The target is a bacterial STAS-like domain-containing protein.

Target sequence: MLGTRDVATPLRDRVEHALDSSTGAVGVDFCQLLVTQSFMDEFLGVMILRRGPSVLDRVIFRNCNEDVKAAIQLVVAVRTRDYRESVASG

Starting nanobody, numbered sequentially along the chain: QVQLVESGGGLVQAGGSLRLSCAASRRLSDYLYIAWFRQAPGKEREFVAKIEIYDGYTTYGDSVKGRFTISRDKGKNTVYLQMDSLKPEDTAVYYCAARPLILSGSGEGRIDYWGQGTQVTVSS

This is the structural model for those sequences.
Amino acid sequence: MLGTRDVATPLRDRVEHALDSSTGAVGVDFCQLLVTQSFMDEFLGVMILRRGPSVLDRVIFRNCNEDVKAAIQLVVAVRTRDYRESVASG
Amino acid sequence: QVQLVESGGGLVQAGGSLRLSCAASRRLSDYLYIAWFRQAPGKEREFVAKIEIYDGYTTYGDSVKGRFTISRDKGKNTVYLQMDSLKPEDTAVYYCAARPLILSGSGEGRIDYWGQGTQVTVSS
């Protein structure tokens, strides 16, 4: 049985590979997916911390139910702030 | 369906000030950023300013840096562009544009929304 982080990490790696292989947008479809906060943080939060919030310009979220939308909004708010604070202190 | 409405444009003498408003039909937290662009007749659309909704980070085009200030009022779902020390070169139609955080529904092809524009004319 794979944990939430075990599922999130390979999906994040696939998205990051697509971002590095092209200059266009990468779509992520959440149709009928069950999403925890820890999954979203490992998937999207780590991506923001590694690449900066500008990565969000190239990632397109689709078919998000209200729980997925709330998870995305929270991760973006928290990890964008964390990124900006780390850059400001450096 | 109208998503963004600009207002506050007009005629002003060089050295003067104007404040543009971009009223959004949705809560600002639904957007990743809101930006201002401008286009003078016969020229390409030029980036003016951008504000990241979630952390308030601002970015400015070189030609307006130090003279223009972008800000947001989450309670009114509105983004403002304060334009000071205006020059004739600032004459243009000003557009606000927004990039949603999440595309709804079937993933329609539009990634960003644009307002209809508001004319700013700076006379010498």

All structures and binding outcomes here come from computer prediction, and none has been measured experimentally.

## Mutant 1: L101I

L101I gives a large predicted loss against the starting design, which remains the current lead. The CDR3 leucine lies against I72 and Q73 on a target helix, whereas the mutant cannot be placed reliably. Isoleucine branches closer to the backbone and may fit less easily in this loop.

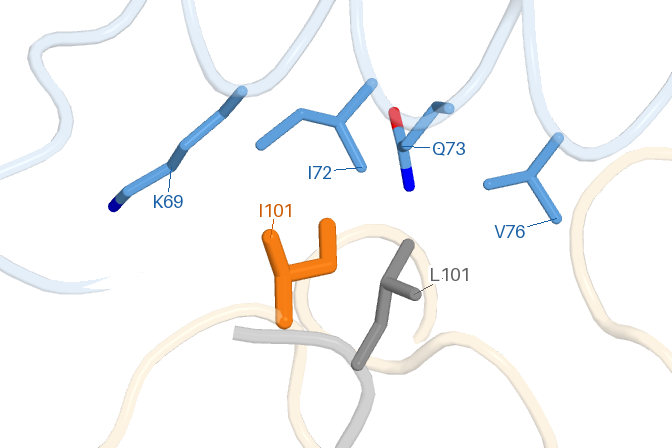
The L101I swap beside target K69, I72, Q73 and V76, with the old side chain gray, the new one orange and target residues blue. The close-ups each come from a single predicted structure, whose polar contacts are dashed; a bond that most other predictions lack is treated as absent in the text.

## Mutant 2: R99L

The CDR3 swap R99L also brings a large predicted loss. Arginine hydrogen-bonds to the backbone of target L56, D57 and V59. Leucine has no side-chain donors, which may explain why no dependable binding mode emerges.

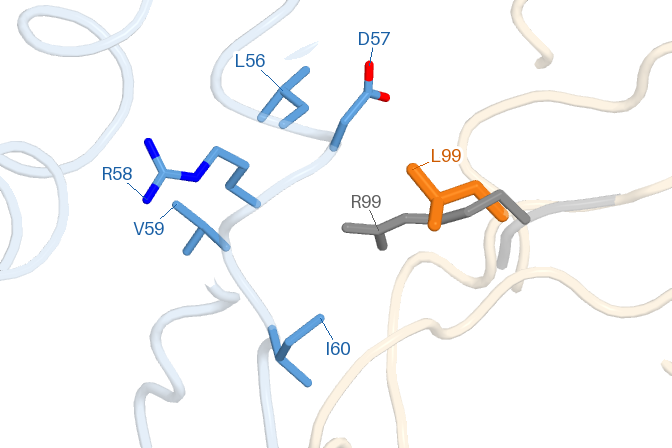
R99L near target residues L56 to I60.

## Mutant 3: Y57D

With Y57D in CDR2, predicted binding is essentially unchanged. Aspartate keeps the tyrosine's contact with target R84 and adds a salt bridge, perhaps offset by the cost of shedding water. The swap is not retained.

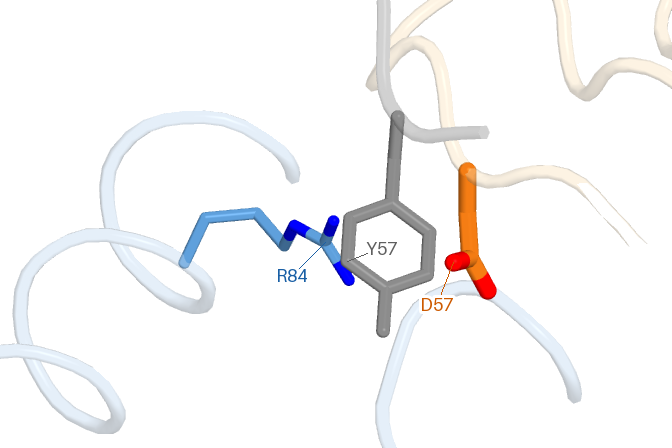
Y57D beside target R84.

## Mutant 4: P100E and G109D

Together, P100E and G109D produce a predicted loss. Neither original CDR3 residue touches the target consistently, yet the mutant's placement is uncertain. Added negative charge or altered loop shape could be responsible.

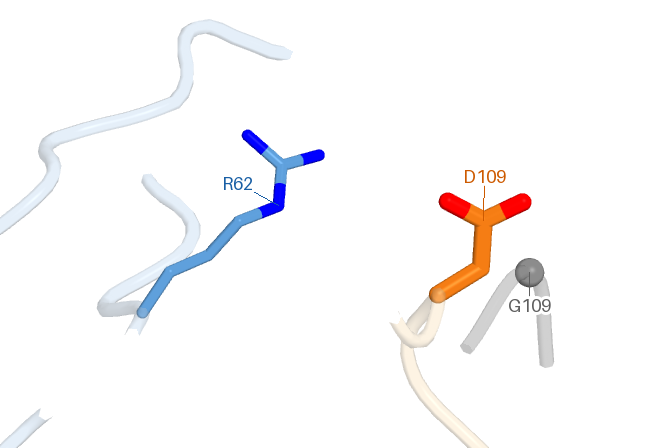
G109D near target R62.

## Mutant 5: E52G

E52G yields a predicted gain and becomes the current lead. The CDR2 glutamate only grazes target R84, and glycine makes no lasting contact. Nearby, binder D55 trades target T80 for P53 and gains a backbone hydrogen bond with R84. In CDR1, D30 loses its salt bridge to target K69, while R26 escapes that lysine's like charge. Removing the side chain may let CDR2 settle more favorably.

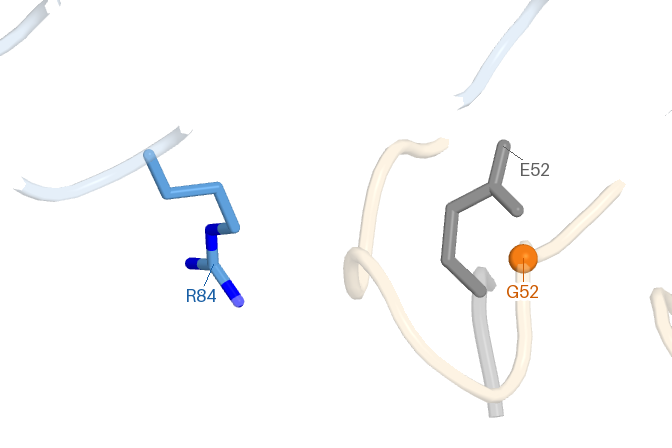
E52G near target R84.

## Mutant 6: Y54F and L103N

A predicted loss follows from Y54F with L103N. In CDR2, phenylalanine still covers target V76, A77 and T80. In CDR3, asparagine preserves the contact with target I60 and the backbone pairing with F61. Binder D55 loses its hydrogen bond to target R84, although other contacts form. A polar amide may suit I60 less well than leucine does, but the swaps are not separated.

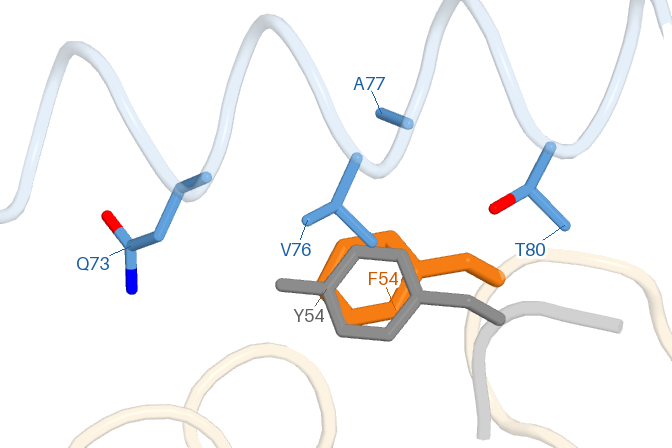
Y54F against target Q73, V76, A77 and T80.

## Mutant 7: G105Y

G105Y in CDR3 results in a predicted loss. Tyrosine reaches target N63, where glycine had no stable contact, but binder D55 again gives up its hydrogen bond to target R84. In this setting, accommodating the ring may disturb the rest of the interface.

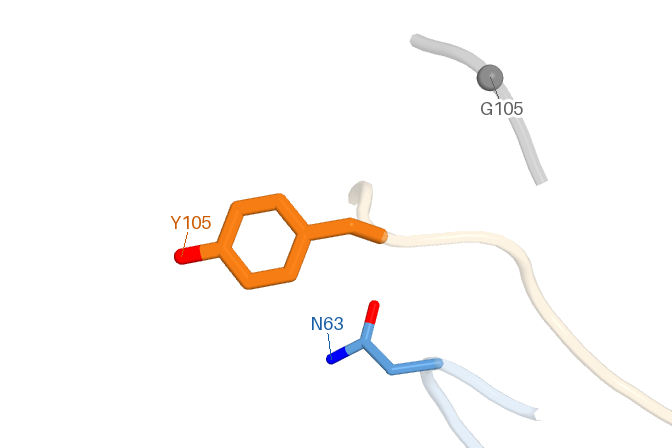
G105Y beside target N63, with the old binder superimposed on the new pose.

## Mutant 8: D30L and R99E

Combining D30L and R99E causes a large predicted loss, with no reliable pose. Leucine cannot reproduce binder D30's hydrogen bond to target Q73. Glutamate cannot donate R99's bonds to the target backbone, and may be repelled by target D57. Either could contribute.

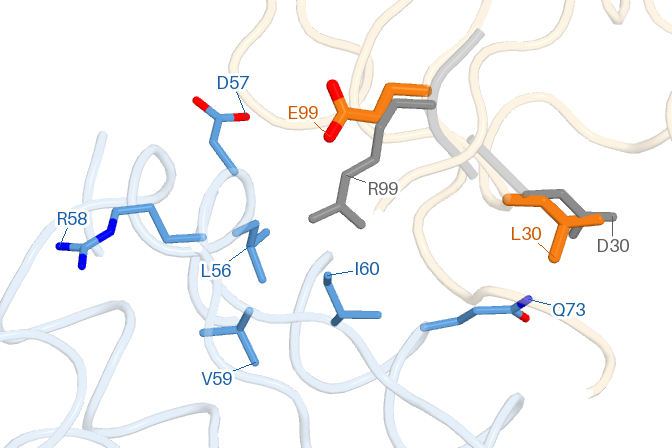
R99E and D30L with target L56 to I60 and Q73.

## Mutant 9: Y54F and R99K

For Y54F with R99K, the predicted loss is large. Phenylalanine keeps target V76 and A77 but loses T80. Lysine rests against target D57 without arginine's backbone hydrogen bonds. Since Y54F also appears in the milder mutant 6, R99K is the likelier cause, suggesting that positive charge cannot substitute for the guanidinium group's spread of donors.

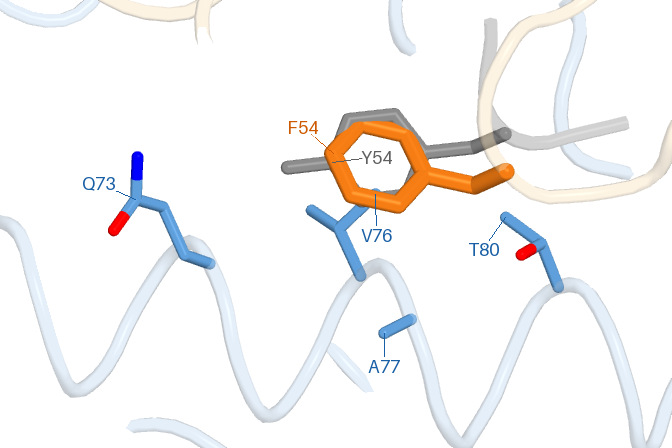
Y54F beside target Q73, V76, A77 and T80.

## Mutant 10: K50Q and R99W

K50Q plus R99W leads to a large predicted loss and an unresolved binding mode. Neutral glutamine cannot form the salt bridge from CDR2's K50 to target D57, and rigid tryptophan is unlikely to mimic R99's backbone bonds. Both swaps remove positive charge from the same patch.

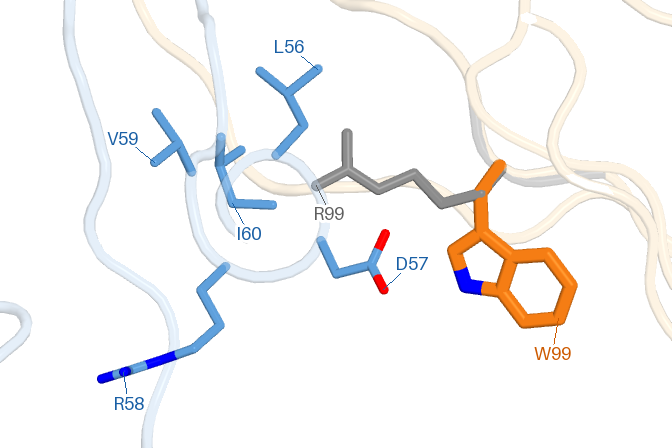
R99W near target L56 to I60, with the mutant superimposed on the earlier design's pose.

## Mutant 11: Y54L and L101I

Pairing Y54L with L101I gives a predicted loss. Binder L54 touches target Q73, V76 and A77 but misses T80, so the smaller side chain may cover the helix less well. Binder D30 and D55 exchange hydrogen bonds for salt bridges. Binder I101 retains target I72 and Q73, so isoleucine can fit here, and mutant 1's result seems to depend on context.

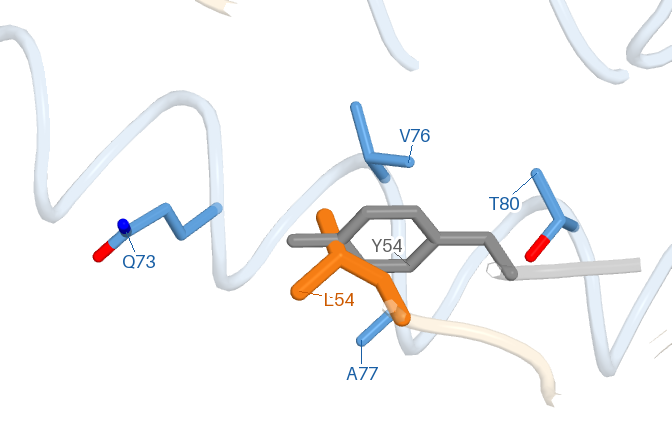
Y54L beside target Q73, V76, A77 and T80.

## Mutant 12: I102V and G105Y

I102V with G105Y delivers a predicted gain, and both enter the current lead. Valine keeps isoleucine's contacts with target F61, C64, K69 and I72. Tyrosine now lies against target C31, N63, C64 and N65. Binder L103 extends its backbone pairing to target N63, and binder D30 regains its salt bridge to target K69. Because G105Y alone gives a loss, the smaller valine may let CDR3 seat the ring properly; I102V is not tested alone.

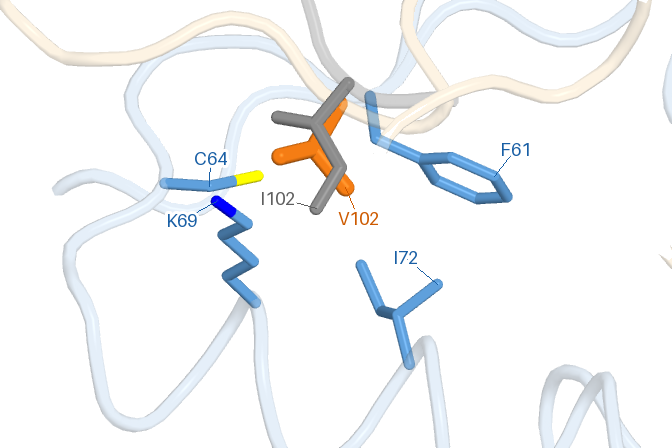
I102V among target F61, C64, K69 and I72.

## Mutant 13: D55L

A large predicted loss accompanies D55L. The CDR2 aspartate touches target P53 in the current lead, while the mutant has no trustworthy pose. That contact explains little, but leucine may be poorly suited to the neighborhood of positively charged target R84.

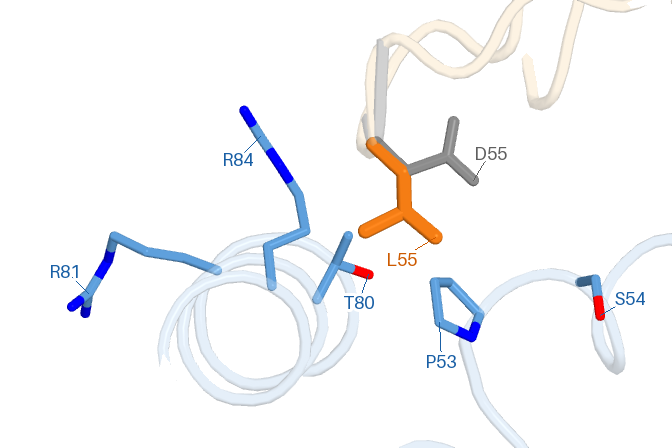
D55L near target P53, T80, R81 and R84, with the mutant superimposed on the earlier design's pose.

## Mutant 14: Y105R and I111P

Y105R and I111P together register a predicted loss. Arginine gives up the tyrosine's contacts around target N63, and proline, later in CDR3, loses isoleucine's contact with target I60. Binder V102 also leaves target F61, and L103 loses its backbone bond to target N63, suggesting a looser loop overall.

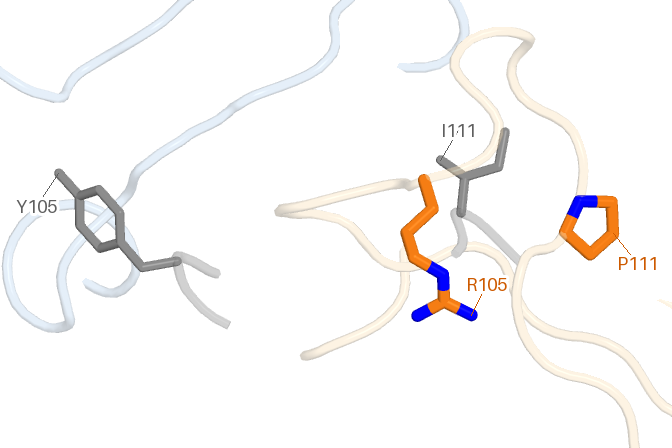
Y105R and I111P, with the old binder superimposed on the new pose and no target residue close enough to draw.

## Mutant 15: L103Q and Y105L

The outcome of L103Q with Y105L is a predicted loss. Glutamine keeps backbone bonds to target F61 and N63, but loses the one to C64 and the packing against R62. Binder L105 merely brushes target R62, and R99 releases the backbone of target D57 and V59. New contacts from binder G107 and R110 apparently do not compensate.

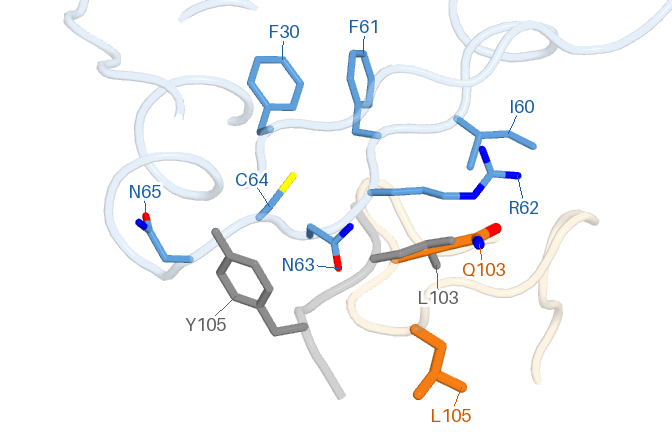
L103Q and Y105L along target I60 to N65, with target F30 also shown.

## Mutant 16: Y105D and I111P

Y105D with I111P incurs a large predicted loss. Aspartate scarcely reaches target N63, proline again leaves target I60, and binder V102 loses target I72. As mutant 14 shares I111P, aspartate appears less suitable than arginine at position 105, perhaps because it is short and costly to dehydrate.

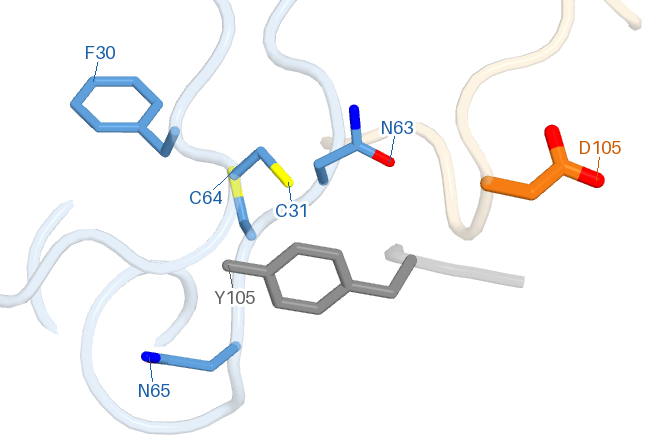
Y105D near target F30, C31, N63, C64 and N65.

## Mutant 17: Y31F and P100L

Y31F in CDR1 and P100L in CDR3 bring a predicted gain and are kept. Neither position contacts the target consistently, before or after. Binder Y54 gains packing and a hydrogen bond with target Q73, while D30 loses its bond there and R99 loses its bond to target V59. The effect is probably indirect, through loop shape, and cannot be assigned to either swap.

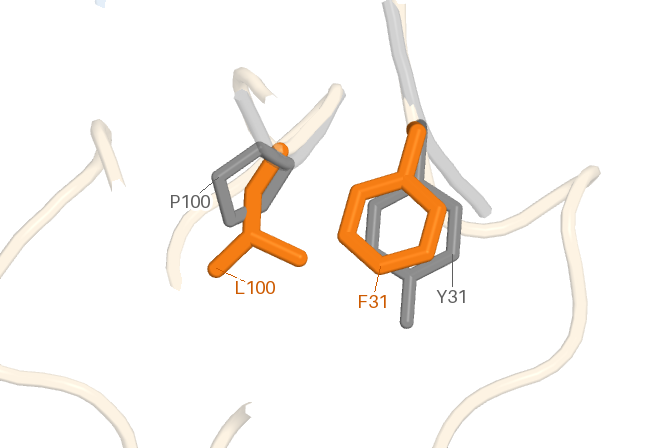
Y31F and P100L, with no target residue close enough to draw.

## Final design

Mutant 17 is the best overall, carrying Y31F, E52G, P100L, I102V and G105Y. It has a confidently modelled interface and a large predicted gain over the start.

Final sequence: QVQLVESGGGLVQAGGSLRLSCAASRRLSDFLYIAWFRQAPGKEREFVAKIGIYDGYTTYGDSVKGRFTISRDKGKNTVYLQMDSLKPEDTAVYYCAARLLVLSYSGEGRIDYWGQGTQVTVSS

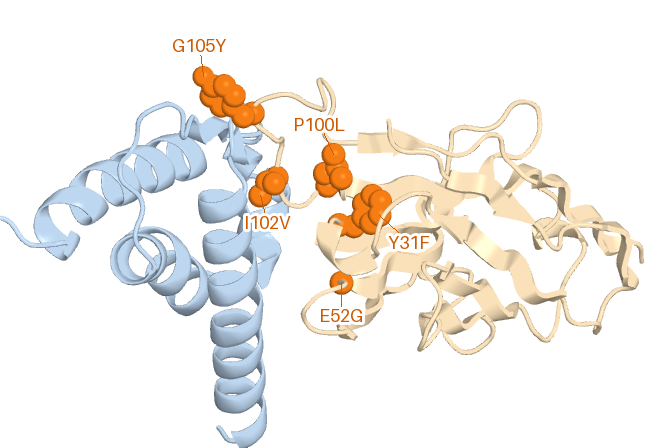
The final complex, with the target pale blue, the binder pale orange and side chains that differ from the start as orange spheres.

## What the predictions favor

The predictions favor a CDR3 that pairs backbone to backbone with target F61, N63 and C64 through L103. Around that pairing, they favor L101 against target I72 and Q73, a compact hydrophobic V102 between target F61 and I72, and nonpolar L103 and I111 over target I60. Tyrosine at 105 suits the target's N63 loop, but helps only alongside V102.

Near target D57, they favor binder K50 for a salt bridge and especially R99 for backbone hydrogen bonding. Along the target's Q73 to R84 helix, they favor binder Y54 over V76 and A77, and acidic D55 near R84. Away from steady contact, glycine at 52 and the F31 and L100 pair are preferred.

The predictions argue against replacing R99, even with lysine, and against leucine at 55. Polar residues at 103, charged residues at 105, proline at 111 and acids at 100 and 109 are also disfavored, although each is tested only in combination. An added contact, even a salt bridge, does not by itself ensure a predicted gain.